The starting design is an antibody Fv set against a single-stranded DNA-binding protein from Bacillota. Its CDR-H2 lies along a target helix, while CDR-H3 and the light chain reach neighbouring strands and loops. All structures and outcomes here are model predictions, not experimental results.

Target sequence: MNNVCMSGRLAVVPEIKITKSGKEVVNATIAINRNRKDANGARIADFFDFTVWGQTAEYLAKFADKGARIEISGALRQQKYTNVAGQIVYSVYIEVGSLEIIDYKENKENKAESKPASSDGPNYLTGAPVDIPDDGMPF

Starting design: VH: QVQLQQSGAELMKPGASVKISCKSTGYTFTDGRMEWIKQRPGHGLEWIGEIFTFNGFTNYNEKFKGKATFTADTSSNTAYMQLSSLTFEDSAVYYCARVDYSDTPGSMAYWGQGTSVTVSS VL: DIVMTQSPSSLSASLGGRVTITCKASQDIKKFLGWYQHRPGKGPRLLIHYASILHPGIPSRFSGGGSGRDYSFNISNLEPEDIATYYCLQHLRTSTFGGGTKLEIK

Computed backbone of the complex, before any changes:
Amino acid sequence: MNNVCMSGRLAVVPEIKITKSGKEVVNATIAINRNRKDANGARIADFFDFTVWGQTAEYLAKFADKGARIEISGALRQQKYTNVAGQIVYSVYIEVGSLEIIDYKENKENKAESKPASSDGPNYLTGAPVDIPDDGMPF
Amino acid sequence: QVQLQQSGAELMKPGASVKISCKSTGYTFTDGRMEWIKQRPGHGLEWIGEIFTFNGFTNYNEKFKGKATFTADTSSNTAYMQLSSLTFEDSAVYYCARVDYSDTPGSMAYWGQGTSVTVSS
Amino acid sequence: DIVMTQSPSSLSASLGGRVTITCKASQDIKKFLGWYQHRPGKGPRLLIHYASILHPGIPSRFSGGGSGRDYSFNISNLEPEDIATYYCLQHLRTSTFGGGTKLEIK
């Protein structure tokens, strides 16, 4: 059994990309706050990469901005690749089976005008591994 | 084969409402989104909006908010567009079109035959 | 709202010739643009998606390109069946058709 369920915030702008075989994909990151602070009093957040395909990718890209609350479920996947230095690198990401947007863009215009990211962790730029096969095989 | 069959031509009076259907065969109805397009005589194509059939979420052209309402019935594989408070400017051919995420992402690969709506007193 | 400016609004060309149609977006649309053909008496059909990818079954004499805000569409070796109105459509978040280009063949 390989199941992951998370509730958190979208850490990047969701951008659709088209694979070589013409499939839509979004590689994004979910930020999850821990109920703890580090030694300097800053909030601790975990950042997990995820991939959504097809209509879920379109849904995410059309209705969510960076910082939106989302819920995802899926499976952990491992990807192996060789970096430019010739080293074998293993990365882990979530292949999302279902995704729900909690903070839609349209709902923000009434109350949540660009709400400051006061609960955000550090501003990380992250991405999913490149060269993901368009057949959805992470290996 | 993906096919989209629209309901027949409608002759309507100003102020009435009309509901256009778009029945789908040959694909999993919930695996894409349905688009709605207007073309008045002598004018170009105009995007009205879309519905994601798996969750019912809609995205409207601002010009058509309050005019058009989309619904979908997964038991009959049918999408609907209702036009309310009809005026002569609503006289047009209306198309449904489907976006399939697998082969031509983001683009309308399959089109209905069009439904003519004529509004006259 | 993303405005799409399509040029020209009409053009005339000879059989076997080549035509170019352009669309300019009011902002970066990241290649989320399709090209559509609407022949008289027929429904619209998709020719090109993602700015440059030919839809299956469409002849290779149709092509597209561009990025950012600037996109082009070409038809080579014009045939009589190419008499139609052509549209670009951006679909980044909402969708917007260009104004269309009516093609006539002499």

Binder residues carry H: or L: for the heavy or light chain, numbered sequentially along each; unprefixed residues belong to the target. H:Phe52, H:Phe54 and H:Phe57 cover the helix from Gln55 to Phe63, H:Arg33 forms a salt bridge with Glu58, and H:Glu50 forms one with Lys62. Each step modifies the reference, the best design so far.

## Step 1: H:F57A

H:Phe57, in CDR-H2, rests against Tyr59, Phe63 and Tyr104. With H:F57A applied, predicted binding is enhanced, and this becomes the reference. Alanine still meets Tyr59 and Phe63 but not Tyr104, and H:Pro105 leaves Gly22. A methyl group apparently suffices here, though the contacts do not explain the gain.

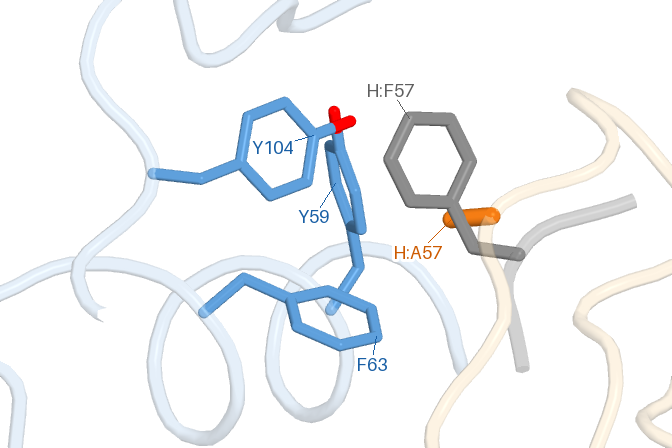
H:F57A beside Tyr59, Phe63 and Tyr104, with the old side chain gray, the new one orange and target residues blue. Only one of the repeated predictions is pictured each time, with dashes for its possible hydrogen bonds; some don't hold up in repeat predictions, and the text doesn't count them.

## Step 2: H:F52L+H:N55E

H:Phe52 lies among Glu58, Tyr59, Lys62 and Phe63, while H:Asn55 grazes Tyr59. Through H:F52L+H:N55E, computed affinity falls sharply. The model cannot place the variant reliably. Losing a central ring or adding charge near Tyr59 could be responsible.

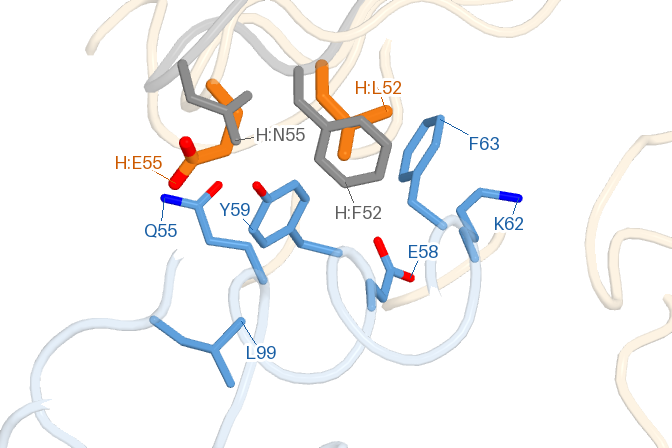
H:F52L+H:N55E with Gln55, Glu58, Tyr59, Lys62 and Phe63.

## Step 3: H:T58A

H:Thr58, in CDR-H2, only brushes Phe63. With H:T58A, the binder is predicted to rank alongside the reference, which stays. Alanine is equally peripheral. The salt bridge from L:Arg93 to Asp65 disappears, suggesting that it contributes little.

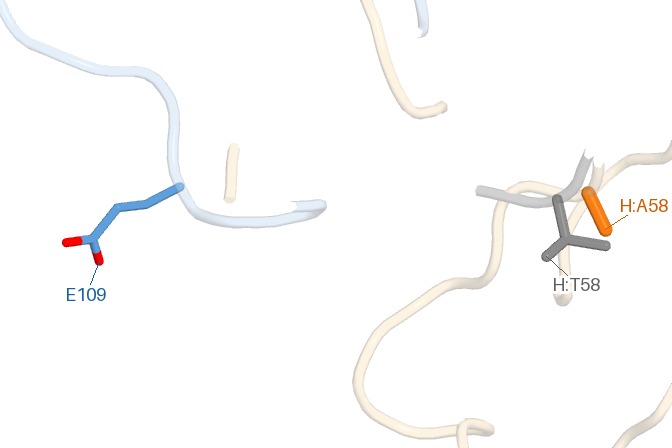
H:T58A, shown with Glu109.

## Step 4: H:F52Y+H:A57G

H:Phe52 and H:Ala57 both contact Tyr59 and Phe63, the former also reaching Glu58 and Lys62. H:F52Y+H:A57G is predicted to strongly disfavor complex formation. No dependable pose emerges. Glycine removes the remaining methyl group and may loosen the loop, but its effect cannot be separated from tyrosine's.

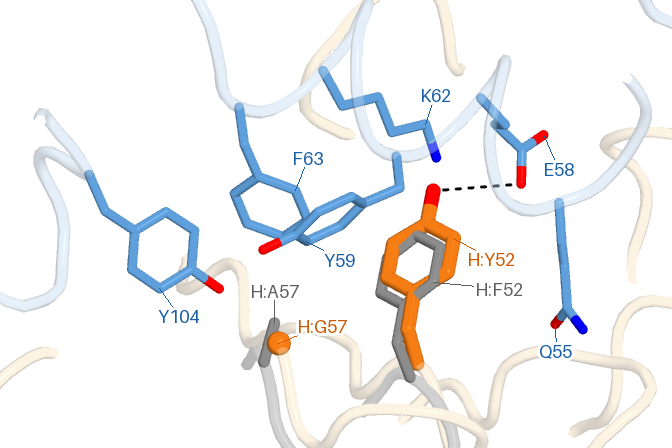
H:F52Y+H:A57G with Glu58, Tyr59, Lys62, Phe63 and Tyr104.

## Step 5: H:F52Y+H:F54H

H:Phe52 sits over the middle of the helix, and H:Phe54 covers Gln55 and Tyr59. Swapping in H:F52Y+H:F54H is expected to leave a weaker binder. Tyrosine hydrogen-bonds to Lys62 and histidine to Gln55, but histidine misses Tyr59, which H:Asn55 now meets. In this loop, the new bonds may not repay the lost aromatic contact.

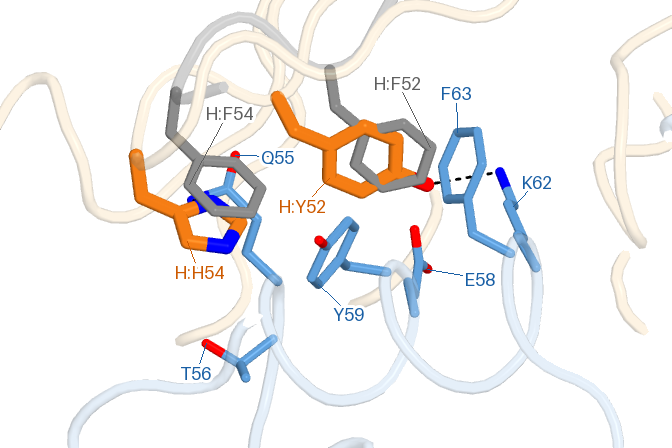
H:F52Y+H:F54H with Gln55, Glu58, Tyr59, Lys62 and Phe63.

## Step 6: H:N55Y+H:P105V

H:Asn55 skims Tyr59, and H:Pro105, in CDR-H3, touches Glu24. The predicted effect of H:N55Y+H:P105V on affinity is beneficial, and both are kept. H:Tyr55 lies against Gln55, Thr56 and Tyr59 and hydrogen-bonds to Thr56, while valine adds Ile18. H:Phe54 gives up its packing and, like H:Thr53, bonds to Gln55 through its backbone. Better coverage of helix, strand or both probably accounts for the gain.

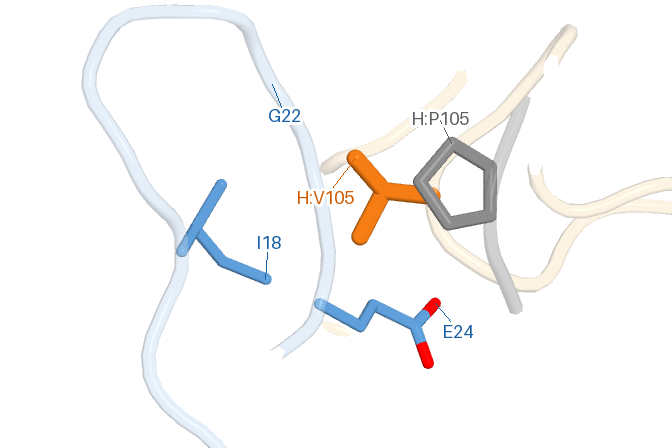
H:P105V with Ile18, Gly22 and Glu24.

## Step 7: H:E50M+H:Y55S

H:Glu50 pairs with Lys62, and H:Tyr55 spans Gln55, Thr56 and Tyr59. With H:E50M+H:Y55S applied, predicted binding is reduced. Methionine touches Lys62 and Phe63 but cannot form a salt bridge, and serine retains only Tyr59. H:Phe54 resumes its earlier packing as its backbone bond to Gln55 and that of H:Thr53 vanish. Either the lost charge or the lost ring could matter.

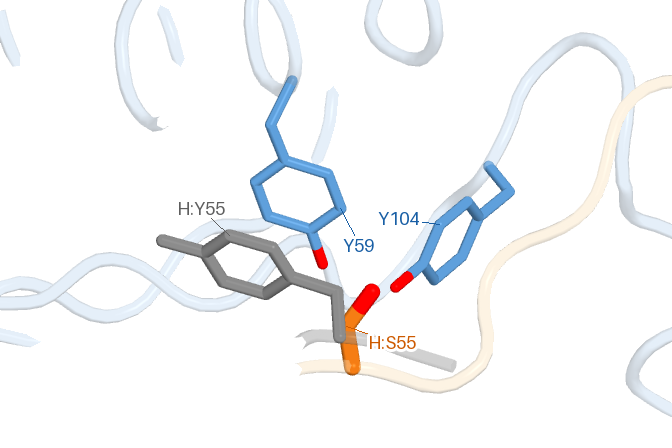
H:Y55S with Tyr59 and Tyr104, the old binder laid onto the new pose.

## Step 8: L:R93L

L:Arg93, in CDR-L3, makes a backbone hydrogen bond to Lys62 and lies against the like-charged Lys105. Through L:R93L, computed affinity holds steady, so arginine stays. Leucine keeps the bond and leans on Lys62 instead of Lys105. The backbone seems to matter more than the side chain.

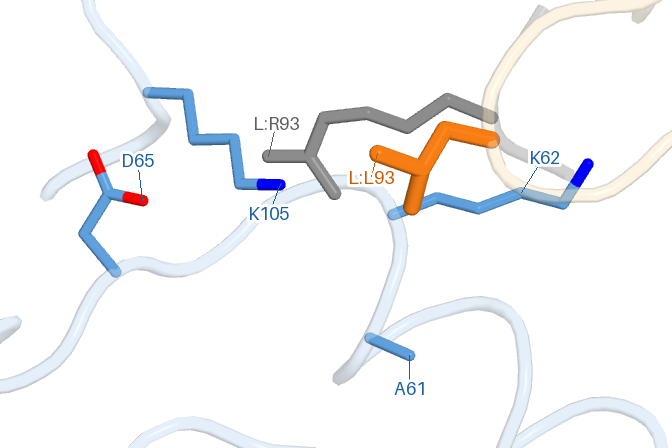
L:R93L with Ala61, Lys62, Asp65 and Lys105.

## Step 9: H:T58A+H:D103N

H:Thr58 is at the fringe of Phe63, and H:Asp103, in CDR-H3, has no lasting target contact. With H:T58A+H:D103N, the binder likely ranks level with the reference, which is retained. Neither replacement gains a partner. The H:Thr53 and H:Phe54 bonds to Gln55 lapse without evident cost, so they may be dispensable.

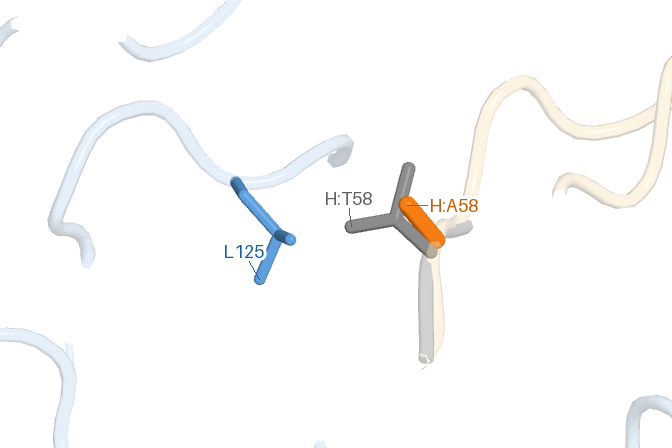
H:T58A with Leu125, the old binder laid onto the new pose.

## Step 10: H:N59L+L:Y50D

H:Asn59 touches Phe63, and L:Tyr50, in CDR-L2, touches Ile18. H:N59L+L:Y50D likely leaves complex formation unaffected and is not kept. Both replacements retain those partners. New contacts with Ile16, Lys17 and Gly22 may offset losses at Gln55 and Thr56.

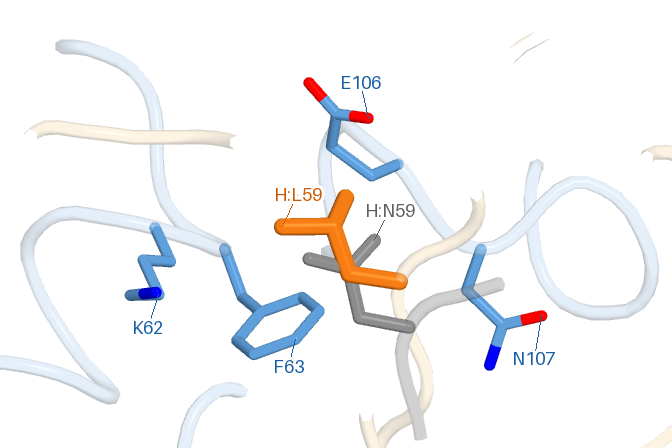
H:N59L with Lys62, Phe63, Glu106 and Asn107.

## Step 11: H:T30K+H:G32A

In CDR-H1, H:Thr30 bonds to Gln55 through its backbone, and H:Gly32 just reaches the same residue. Swapping in H:T30K+H:G32A is expected to leave an equally good binder, and the reference stands. Both contacts persist, presumably because neither depends on a particular side chain.

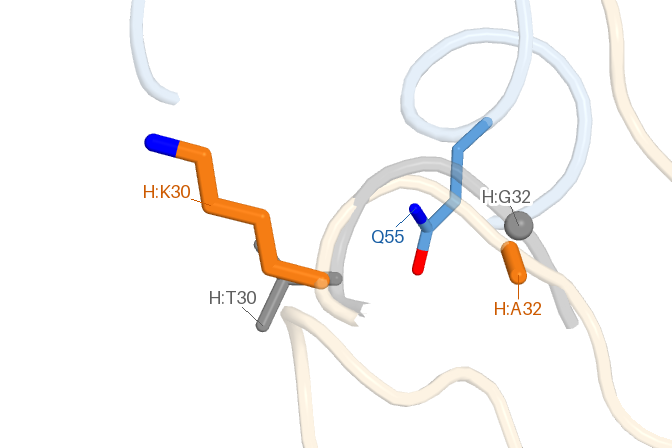
H:T30K+H:G32A beside Gln55.

## Step 12: H:D31S+H:F52Y

H:Asp31 grazes Gln55, while H:Phe52 contacts Gln55, Glu58, Tyr59, Lys62 and Phe63. The computed effect of H:D31S+H:F52Y on affinity is beneficial, and both carry forward. Serine remains marginal. Tyrosine leaves Tyr59 but hydrogen-bonds to Glu58 and Lys62, a plausible source of the gain, since a hydroxyl can both donate and accept. However, H:F52Y appears in the losses of steps 4 and 5, so context seems important, and removing the aspartate may contribute.

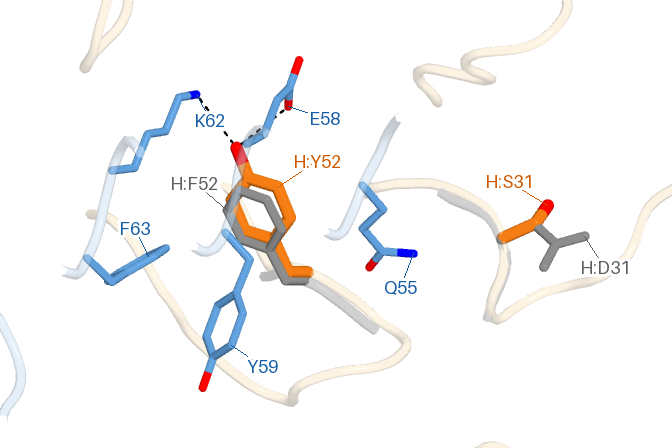
H:D31S+H:F52Y with Gln55, Glu58, Tyr59, Lys62 and Phe63.

## Step 13: H:F54Q+L:H91W

H:Phe54 offers only its backbone bond to Gln55, and L:His91, in CDR-L3, scarcely reaches Lys62. With H:F54Q+L:H91W applied, predicted binding is enhanced, giving a new reference. The pose shifts, glutamine preserves the bond, and tryptophan settles against Glu24. The larger ring may fill space there, or a polar residue may better suit a position that no longer packs against the helix.

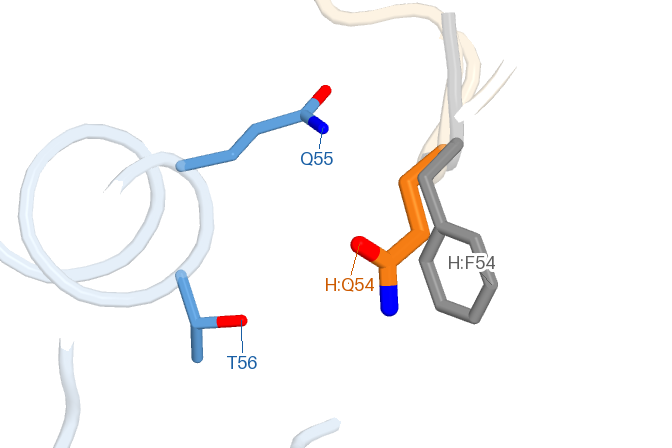
H:F54Q with Gln55 and Thr56.

## Step 14: H:Y52L+H:Y101Q

H:Tyr52 hydrogen-bonds to Glu58 and Lys62; H:Tyr101, in CDR-H3, bonds to Glu58 and contacts Glu24, Gly54 and Gln55. Through H:Y52L+H:Y101Q, modelled affinity falls. Leucine stays on the helix but makes neither bond. Glutamine bonds to Glu24 and Glu58 but loses the packing against Gln55 and Glu58. Each replacement seems to supply only part of what tyrosine offers.

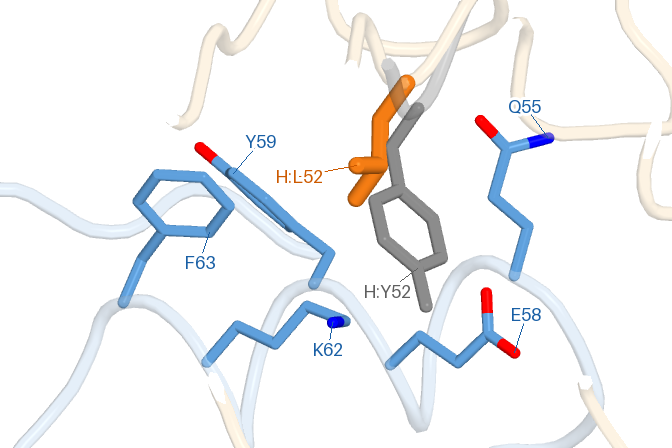
H:Y52L with Gln55, Glu58, Tyr59, Lys62 and Phe63.

## Step 15: H:R33K+H:Y101R

H:Arg33, in CDR-H1, pairs with Glu58 close to Lys62, and H:Tyr101 links Glu24 to the helix. With H:R33K+H:Y101R, the binder is predicted to rank far below the reference. Lysine keeps the salt bridge, but H:Arg101 merely skims Gln55, and the bonds around Gln55 rearrange. Losing the ring is the likelier cause, although it is not isolated; nearby glutamates do not guarantee arginine a partner.

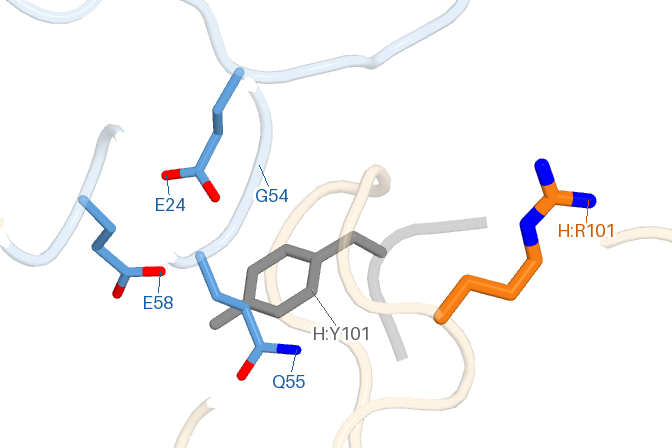
H:Y101R with Glu24, Gly54, Gln55 and Glu58.

## Step 16: H:Y52H+L:F32D

H:Tyr52 engages the helix from Gln55 to Phe63, and L:Phe32, in CDR-L1, covers Ile16 and Ile18. H:Y52H+L:F32D is expected to strongly disfavor complex formation. The pose is too uncertain to read. Histidine may fall short of tyrosine's partners, and aspartate is a poor match for isoleucines.

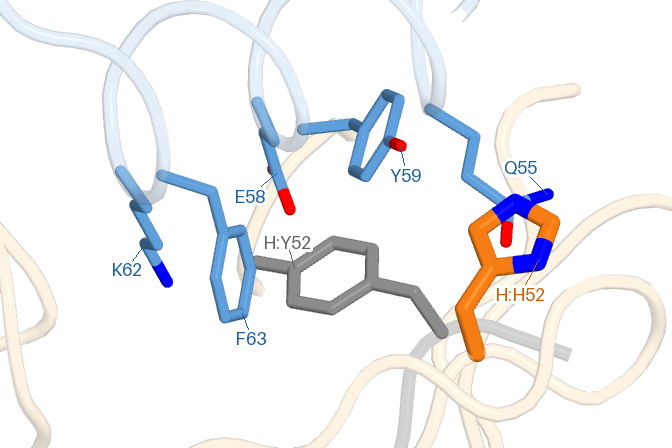
H:Y52H with Gln55, Glu58, Tyr59, Lys62 and Phe63, the variant laid onto the earlier design's pose.

## The resulting design

The best design is that of step 13, carrying H:D31S+H:F52Y+H:F54Q+H:N55Y+H:F57A+H:P105V+L:H91W. It is predicted to bind far better than the start, with a confidently modelled interface.

Final design: VH: QVQLQQSGAELMKPGASVKISCKSTGYTFTSGRMEWIKQRPGHGLEWIGEIYTQYGATNYNEKFKGKATFTADTSSNTAYMQLSSLTFEDSAVYYCARVDYSDTVGSMAYWGQGTSVTVSS VL: DIVMTQSPSSLSASLGGRVTITCKASQDIKKFLGWYQHRPGKGPRLLIHYASILHPGIPSRFSGGGSGRDYSFNISNLEPEDIATYYCLQWLRTSTFGGGTKLEIK

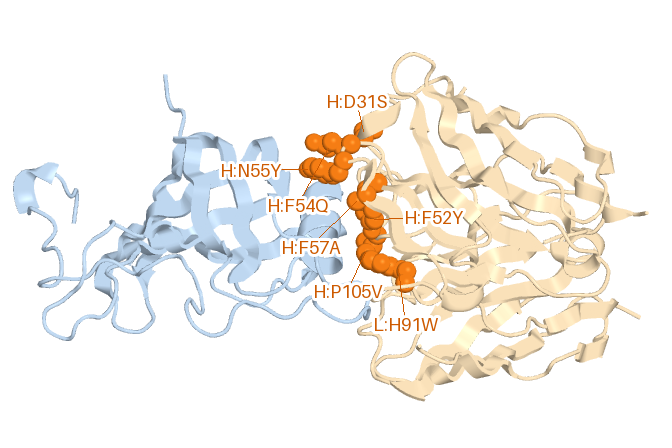
The whole final complex, with the target pale blue, the binder pale orange and side chains that differ from the start as orange spheres.

## What the target wants

The predictions favor tyrosines along the helix, combining packing with hydrogen bonds: H:Tyr52 at Glu58 and Lys62, H:Tyr55 at Thr56 and Tyr59, and H:Tyr101 between Glu24 and Glu58. H:Arg33 and H:Glu50 supply complementary charges, and alanine is preferred to phenylalanine at H:57. Gln55 is held largely by backbone bonds, leaving room for polar H:Gln54. Around the strands, the favored design presents H:Val105 and L:Phe32 to Ile18, and L:Trp91 to Glu24.

The substitutions tried at H:30, H:32, H:58, H:59, H:103, L:50 and L:93 make little predicted difference. The models argue against leucine or histidine at H:52, removing the ring at H:55 or H:101, glycine at H:57, an uncharged H:50, and aspartate at L:32. Each of these warnings comes from paired substitutions, so individual blame remains an inference.